Target, an AMP-binding enzyme from Providencia vermicola (possibly one domain of it): MESLLIDHPSIKDVSVVGIPDYLLGEKIKAYIITFSEEILTLQQIRKYLLDKSVVWHKLPDQIEVVSSFEYTLVGKINKKAIR

Starting binder, an antibody Fv: VH: EVQLVESGGGLVQPGGSLRLSCVASGFTFSASEMNWVRQAPGKGLEWLSYINSGGDVIYYADSVKGRFTISRDNAKNSMYLQMNSLRAEDTAVYYCVRFEYDYEISPTYKYLGSWGQGTLVTVSS VL: DIVMTQSPLSLPVTPGEPASISCRSSQSLLDDGDNYLDWYLQKPGQSPQLLIYLASIRYSGVPDRFSGSGSGTDFTLKISRVEAEDVGVYYCMQSYSPPTFGQGTRLEIK

In silico complex, binder last:
Amino acid sequence: MESLLIDHPSIKDVSVVGIPDYLLGEKIKAYIITFSEEILTLQQIRKYLLDKSVVWHKLPDQIEVVSSFEYTLVGKINKKAIR
Amino acid sequence: EVQLVESGGGLVQPGGSLRLSCVASGFTFSASEMNWVRQAPGKGLEWLSYINSGGDVIYYADSVKGRFTISRDNAKNSMYLQMNSLRAEDTAVYYCVRFEYDYEISPTYKYLGSWGQGTLVTVSS
Amino acid sequence: DIVMTQSPLSLPVTPGEPASISCRSSQSLLDDGDNYLDWYLQKPGQSPQLLIYLASIRYSGVPDRFSGSGSGTDFTLKISRVEAEDVGVYYCMQSYSPPTFGQGTRLEIK
């Protein structure tokens, strides 16, 4: 999924993670760094991936546009979020 | 106990409009993904529409795109289907259907596990 | 759109005998070892109910005489010994993309 998203013309970098939720299953969240201030919506990202033949159930449930990965990806998010 | 109760069906003329409601109980509606499925009398099942838990992701079958609008009100545990420009071929029982999942089997796979009783829409002059 | 084709459309069976229903998709439903195909039963006068998901996994409460198999484009639902309560219309459905159903197989006791 990350390899497909990085090919999107508005996406500079991306990280996809699973967020465990025992009531809702695993939520798929994409953290995205964009080249511009253009707004990317969840619907747009899901359509892009669906057009690339990604299975409907594996499409992202959430996105978040961020400035860098150090605040989003370093050791604290989602691996230990369930407590 | 999961319950989905559809309402708003009835007789309507071609070109008319009708709004269906589905009231949910027995689960966290605001966290659930929901669907509409219909069945014409004596015919098979047809998936029509999907709405995610936040209401920001919506899909339609081509047969209803542009004429039907799915929506939800999480404060009222309710989902809706606004049907405009109705045609005779829209005559069917309409089901409210909840996606379920089994985390032990698959963390991401969802299936149509909870079905309402259906509400009948008849489009006839 | 992924087209789902069921066979047969009408299936008369003798009670106690096995039954088999075929479902074929217009494209593969296999992704990373999982087959995105579900089976539903609609008994007379009732709403549809889930029988099998991911091609082969029985839904909670479904008797073990029901089994699903197949991969890719060809899938089969089997009932090892048909009972009177199994009468109804059986549908396959793909969920690889936004869902589409097969046309249904009516199982009847002869």

The site comprises helical residues L42, Q43, R46, L50, W56, H57 and K58, strand residues E26 and I28, and loop residues D21 to G25, S53 to V55 and D61. Binder residues are introduced as heavy-chain or light-chain and numbered sequentially along each chain; unlabelled residues are the target's. All structures and binding outcomes are computer predictions, not measurements. Each variant is built on and compared with the running best, initially the starting design, and its substitutions are dropped unless stated otherwise.

The first variant is heavy-chain A31K + Y59I + Y103F with light-chain D31Q. Heavy-chain A31 touches L24, heavy-chain Y103 touches G25, and heavy-chain Y59 hydrogen-bonds to R46 while covering L50 and W56. Light-chain D31 meets V55 and forms a salt bridge with K58. In short, predicted binding is worse. No reliable pose emerges, so the cause is unresolved.

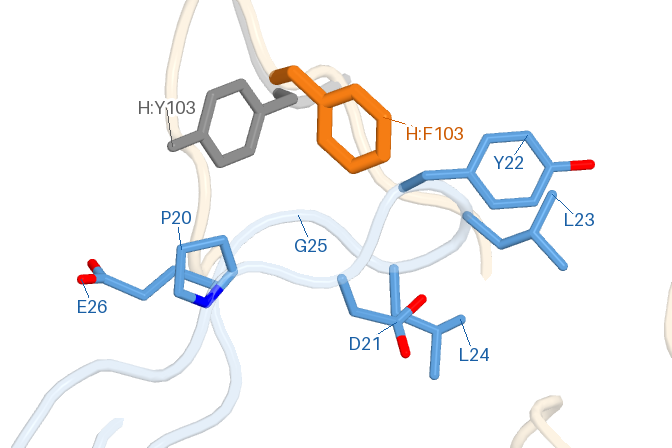
Heavy-chain Y103F near target P20 to E26, with the old side chain in gray, the new in orange and target residues in blue. Dashes in these pictures mark polar contacts in a single prediction; some don't hold up in repeat predictions, and the text doesn't count them.

Heavy-chain Y103K + P107K + Y109T with light-chain Y96F follows. The heavy-chain residues contact G25, the E26 backbone and H57, respectively. Light-chain Y96 lies against V55 and bonds to the backbones of S53 and W56. Modelled binding remains comparable. Heavy-chain K103 touches L24 and heavy-chain K107 pairs with E26, while the H57 contact at 109 and the S53 bond disappear. Gains may offset losses, or these contacts may matter little.

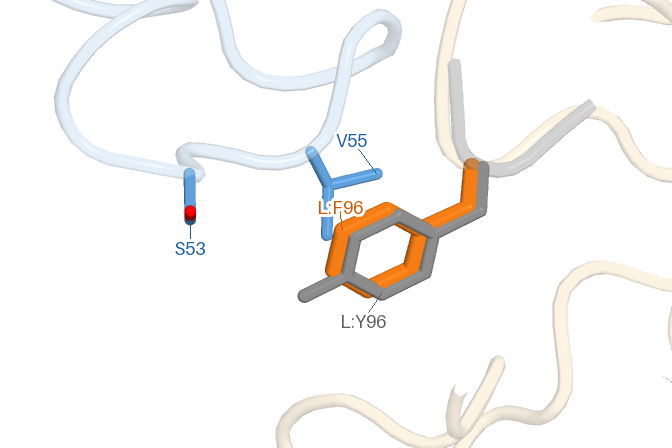
Light-chain Y96F beside target S53 and V55.

Heavy-chain I58T + I105S replaces one isoleucine whose backbone bonds to Q43 and another with no lasting target contact. Predicted binding goes up, and the variant becomes the running best. The Q43 bond persists and heavy-chain V57 now reaches Q43, but heavy-chain Y101 loses its bonds to the L23 and L24 backbones. These changes do not clearly explain the gain.

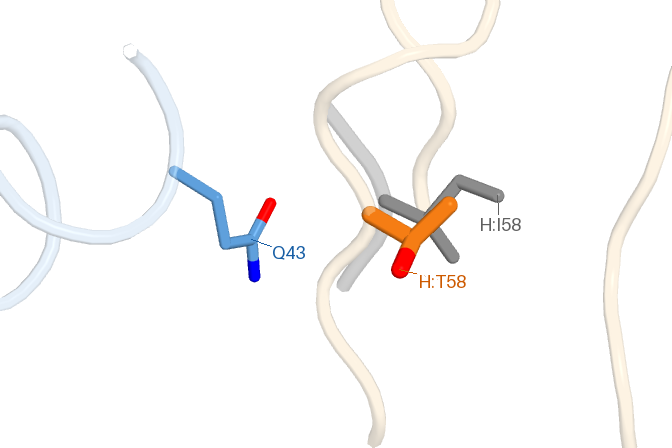
Heavy-chain I58T beside target Q43.

Next is heavy-chain V57Y + Y59Q + Y101F with light-chain P98L. Heavy-chain V57 touches L42, Q43 and R46, heavy-chain Y59 spans R46, L50 and W56, heavy-chain Y101 meets L24, and light-chain P98 meets W56. The prediction is weaker binding. Three positions keep or extend their contacts, but heavy-chain Q59 only grazes L50. Losing the R46 hydrogen bond without a replacement may contribute.

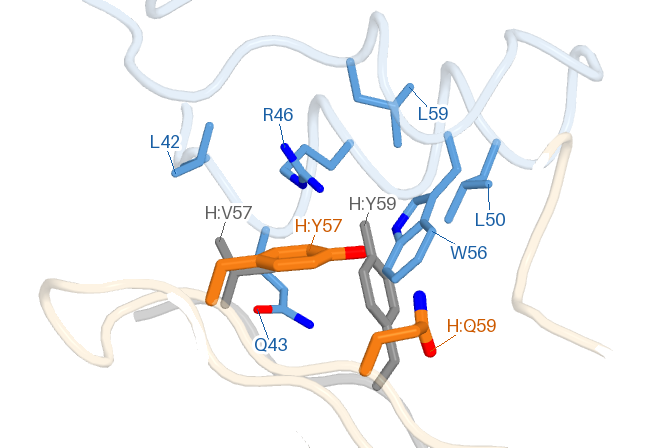
Heavy-chain V57Y + Y59Q among target L42, Q43, R46, L50 and W56.

Heavy-chain Y50E with light-chain Y96F alters one tyrosine resting on W56 and another touching V55 and the W56 backbone. Computed binding deteriorates sharply. Both replacements keep those contacts, but heavy-chain K110 loses its salt bridge to D61. Since light-chain Y96F was tolerated earlier, the likelier cause is the glutamate, whose charge is a poor substitute for an aromatic ring beside tryptophan.

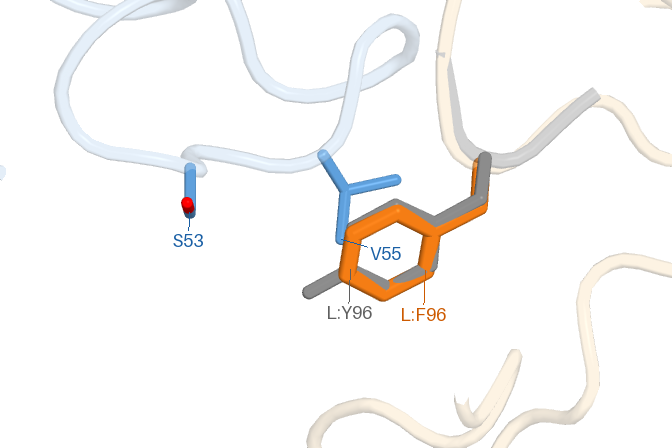
Light-chain Y96F near target S53 and V55.

Heavy-chain T58H with light-chain P98W changes the residue whose backbone bonds to Q43 and a proline lying against W56. Predicted binding goes down. The Q43 bond survives, whereas light-chain W98 finds no stable contact. The bulky ring may not fit where the compact proline sat.

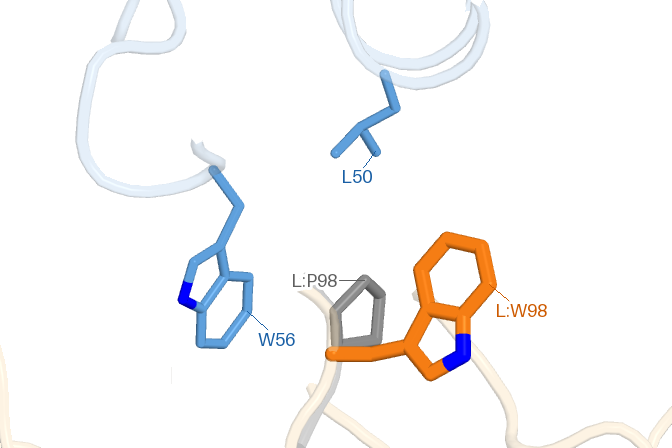
Light-chain P98W near target L50 and W56.

Heavy-chain Y50V + Y109S removes the rings that meet W56 and H57, respectively. The forecast is much worse binding. Heavy-chain V50 still touches W56, heavy-chain S109 leaves the interface, and heavy-chain T108 picks up K58. An earlier variant lost the contact at 109 without a net penalty, which points toward position 50: even a hydrophobic valine seems unable to replace the broad tyrosine face.

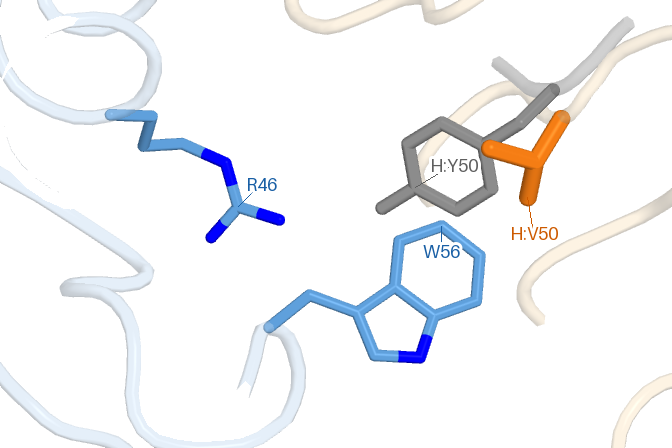
Heavy-chain Y50V beside target R46 and W56.

Heavy-chain Y103R + T108G changes a tyrosine lying along L24 and G25 and a threonine touching I28. Modelled binding improves, making this the running best. Heavy-chain R103 extends along Y22 to G25 and hydrogen-bonds to the D21 and Y22 backbones, plausibly because its long side chain carries several donors for backbone carbonyls. Heavy-chain G108 makes little contact but may let the loop resettle, as heavy-chain S106 now bonds to E26 and heavy-chain P107 reaches I28. The two contributions are not separated.

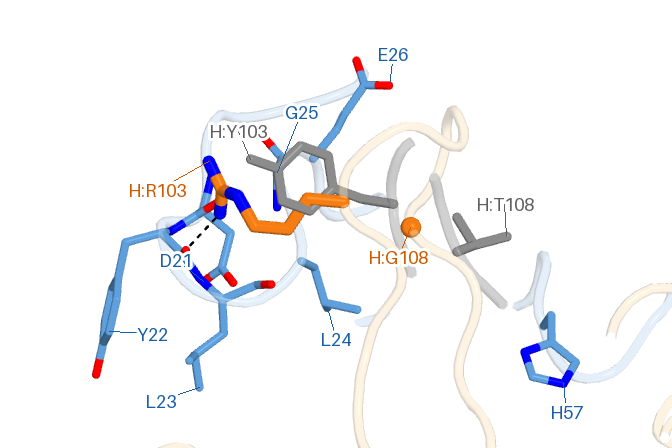
Heavy-chain Y103R + T108G near target D21 to E26 and H57.

In heavy-chain T28M + T58H, the first threonine only brushes Y22 and the second bonds through its backbone to Q43. Predicted binding stays put. Heavy-chain M28 rests more fully on Y22 without evident benefit. The Q43 bond again persists, as expected of an interaction that needs no particular side chain.

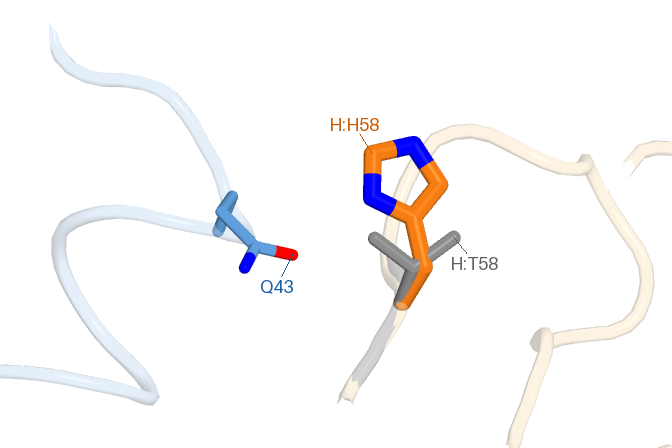
Heavy-chain T58H beside target Q43.

Light-chain Y96R + S97N replaces the tyrosine at V55 and the W56 backbone, and a serine just within reach of W56. Little change in binding is expected. Light-chain R96 retains both contacts and adds a bond to the S53 backbone, while light-chain N97 skims L50 and W56. Position 96 apparently needs no aromatic ring.

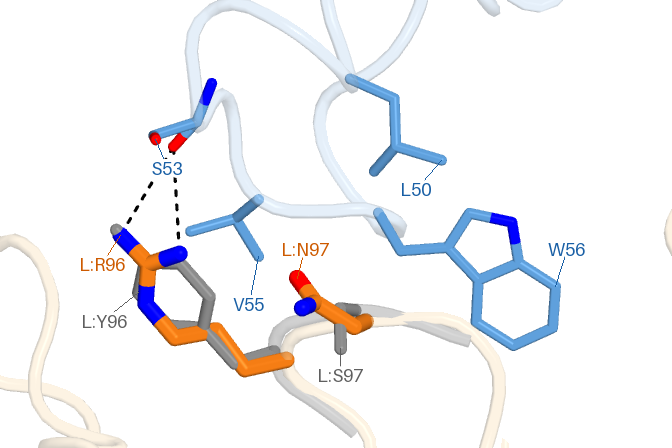
Light-chain Y96R + S97N near target L50, S53, V55 and W56.

Heavy-chain Y101F + R103Y alters the tyrosine against L23 and L24 and the arginine bonded to the D21 and Y22 backbones. Computed binding deteriorates. Heavy-chain F101 touches only L24, heavy-chain Y103 touches only L24 and G25, and the bond from heavy-chain S106 to E26 is lost. This is consistent with a useful role for arginine, although the missing hydroxyl at 101 may also count.

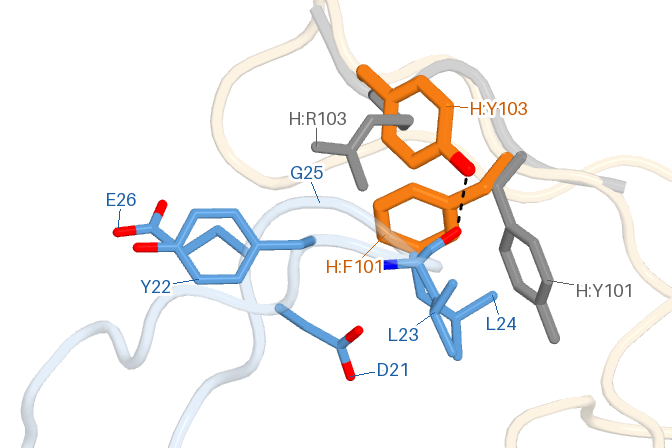
Heavy-chain Y101F + R103Y along target D21 to E26.

Heavy-chain Y59F with light-chain D31F changes the tyrosine bonded to R46 and the aspartate paired with K58. Predicted binding drops. Both phenylalanines keep the nonpolar contacts, but the R46 bond and the K58 salt bridge vanish, as does the bridge from light-chain D32 to K58. These basic target residues seem to need polar partners as well as surface coverage.

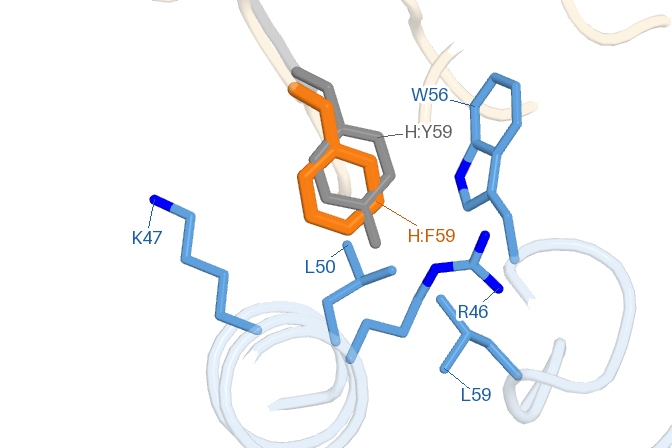
Heavy-chain Y59F among target R46, K47, L50 and W56.

Another variant joins heavy-chain N52P + Y59F to light-chain Y36S + S97G. Heavy-chain N52 and light-chain S97 lightly touch L42 and W56, respectively; heavy-chain Y59 bonds to R46, and light-chain Y36 covers V55 and H57. The outlook is much weaker binding. The model settles on no dependable pose. Proline and glycine could disturb the loops, and serine offers less surface than tyrosine, but no cause can be singled out.

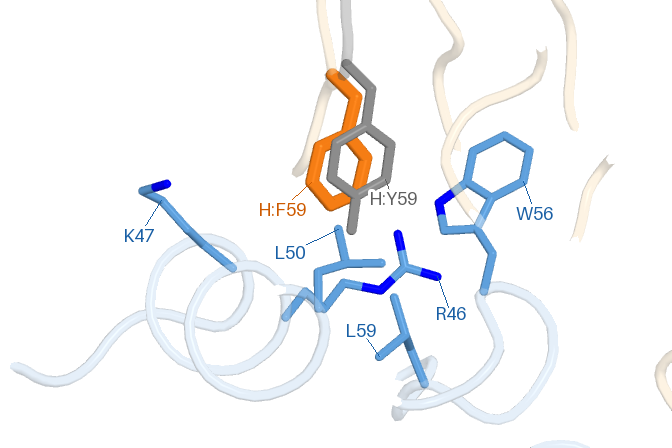
Heavy-chain Y59F near target R46, L50 and W56.

Heavy-chain N52D + Y109I is then combined with light-chain D31M + P99S. The heavy-chain residues graze L42 and rest on H57, respectively; light-chain D31 pairs with K58, and light-chain P99 lies against W56. Modelled binding deteriorates greatly. Light-chain M31 keeps V55 but cannot form the salt bridge, light-chain S99 and heavy-chain I109 make only marginal contact, and heavy-chain R103 loses its D21 bond. The penalty probably reflects several losses together.

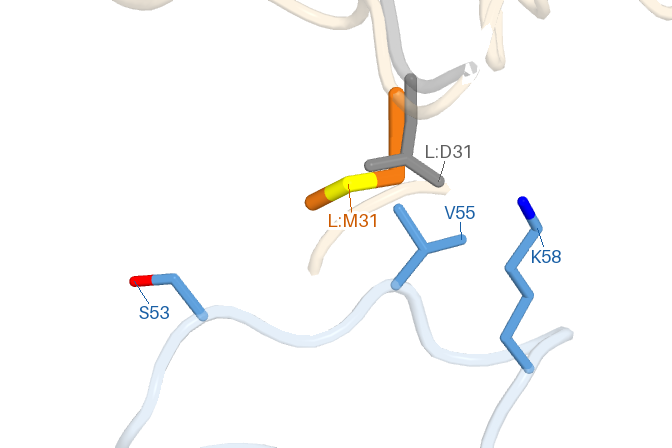
Light-chain D31M near target S53, V55 and K58.

Heavy-chain T58D + Y101F + Y109W comes with light-chain D32Y. The heavy-chain residues contact Q43, the L23–L24 pair and H57, respectively, and light-chain D32 forms a salt bridge with K58. Predicted binding falls steeply. Heavy-chain D58 adds a bond to Q43 and heavy-chain W109 retains H57, but heavy-chain F101 loses L23 and light-chain Y32 scarcely reaches K58. The broken charge pair and lost contacts with G25, E26 and I28 may outweigh the added bond.

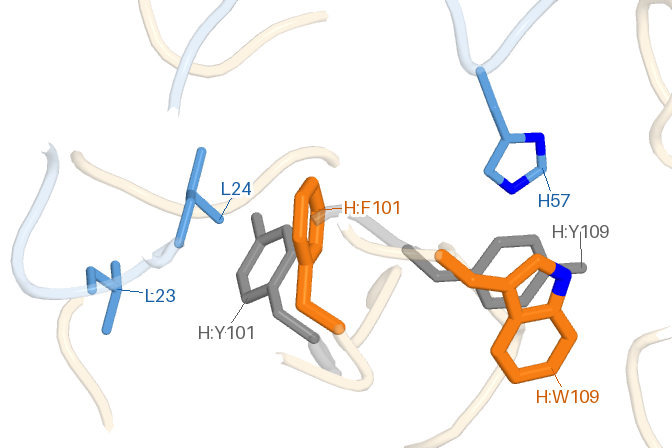
Heavy-chain Y101F + Y109W near target L23, L24 and H57.

Heavy-chain A31I + V57N + Y59V is paired with light-chain S97L. Heavy-chain A31 brushes Y22 and L23, heavy-chain V57 touches L42, Q43 and R46, heavy-chain Y59 bonds to R46 and covers L50 and W56, and light-chain S97 grazes W56. The prediction is better binding, and this becomes the running best. Heavy-chain I31 settles against L23 and light-chain L97 against S53. Heavy-chain V59 gives up most of its contact, but heavy-chain N57 hydrogen-bonds to both Q43 and R46. That replacement partner for R46 may explain why losing the tyrosine is tolerated here, though no substitution is isolated.

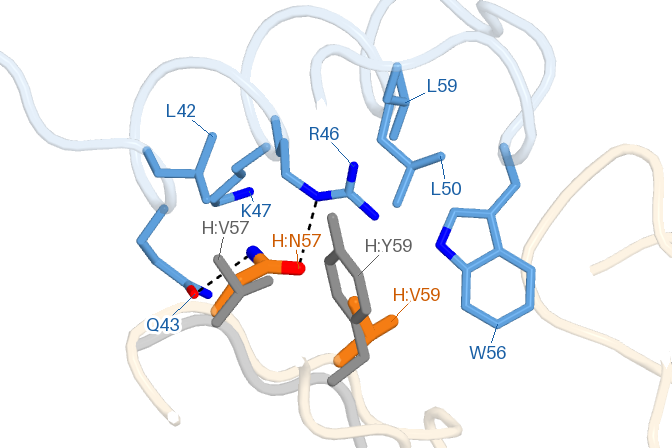
Heavy-chain V57N + Y59V among target L42, Q43, R46, L50 and W56.

Heavy-chain R103M with light-chain Y96A replaces the arginine bonded to the D21 and Y22 backbones and the tyrosine meeting V55 and the W56 backbone. Computed binding deteriorates. Heavy-chain M103, long but lacking side-chain donors, touches only L24. Light-chain A96 keeps the backbone bond but is too short to reach V55. Either loss could account for the decline.

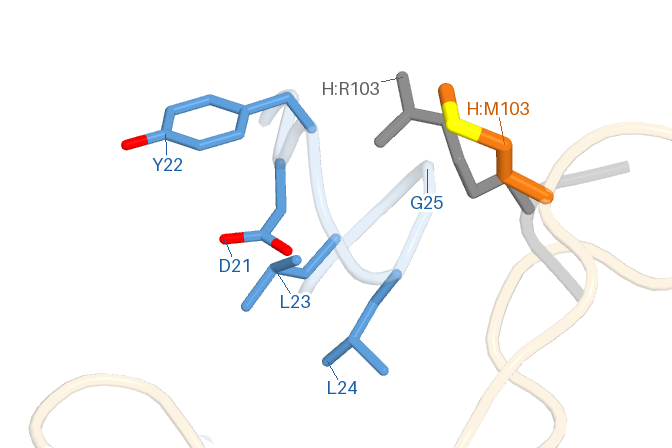
Heavy-chain R103M along target D21 to G25.

Heavy-chain R103H + K110I changes the same arginine and a lysine that touches L24 and H57, hydrogen-bonds through its backbone to H57 and pairs with D61. Predicted binding goes down sharply. No trustworthy pose results. Histidine lacks arginine's reach and isoleucine cannot form a salt bridge, so two polar anchors may be lost at once.

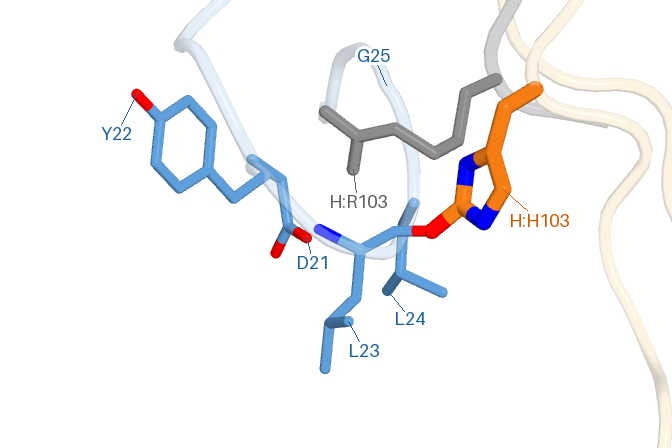
Heavy-chain R103H along target D21 to G25.

The best design overall carries heavy-chain A31I + V57N + I58T + Y59V + Y103R + I105S + T108G and light-chain S97L. Its modelled interface is confident, and it is predicted to bind far better than the start.

Final sequence: VH: EVQLVESGGGLVQPGGSLRLSCVASGFTFSISEMNWVRQAPGKGLEWLSYINSGGDNTVYADSVKGRFTISRDNAKNSMYLQMNSLRAEDTAVYYCVRFEYDRESSPGYKYLGSWGQGTLVTVSS VL: DIVMTQSPLSLPVTPGEPASISCRSSQSLLDDGDNYLDWYLQKPGQSPQLLIYLASIRYSGVPDRFSGSGSGTDFTLKISRVEAEDVGVYYCMQSYLPPTFGQGTRLEIK

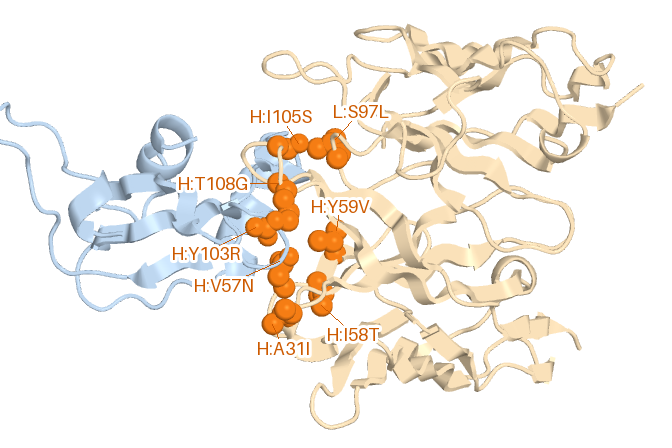
The final complex, with the target in pale blue, the binder in pale orange and side chains that differ from the start as orange spheres.

Because every variant combines substitutions, preferences at single positions remain inferences. The predictions favor nonpolar enclosure of target W56, with an aromatic ring at heavy-chain 50 and compact prolines at light-chain 98 and 99. They favor charge partners on either side: aspartates at light-chain 31 and 32 for K58, and lysine at heavy-chain 110 for D61. Along the target's D21 to G25 loop, they favor arginine at heavy-chain 103 to bond to the backbone, alongside tyrosine at heavy-chain 101 and isoleucine at heavy-chain 31 against the leucines. R46 appears to want a hydrogen-bond partner, from either heavy-chain Y59 or heavy-chain N57, and light-chain 96 a side chain large enough to reach V55. Heavy-chain 58, which bonds through its backbone, seems more permissive. The changes to avoid, by these predictions, are small or charged residues at heavy-chain 50, added bulk at light-chain 98, and removal of the polar partners of R46, K58 or D61 without replacement.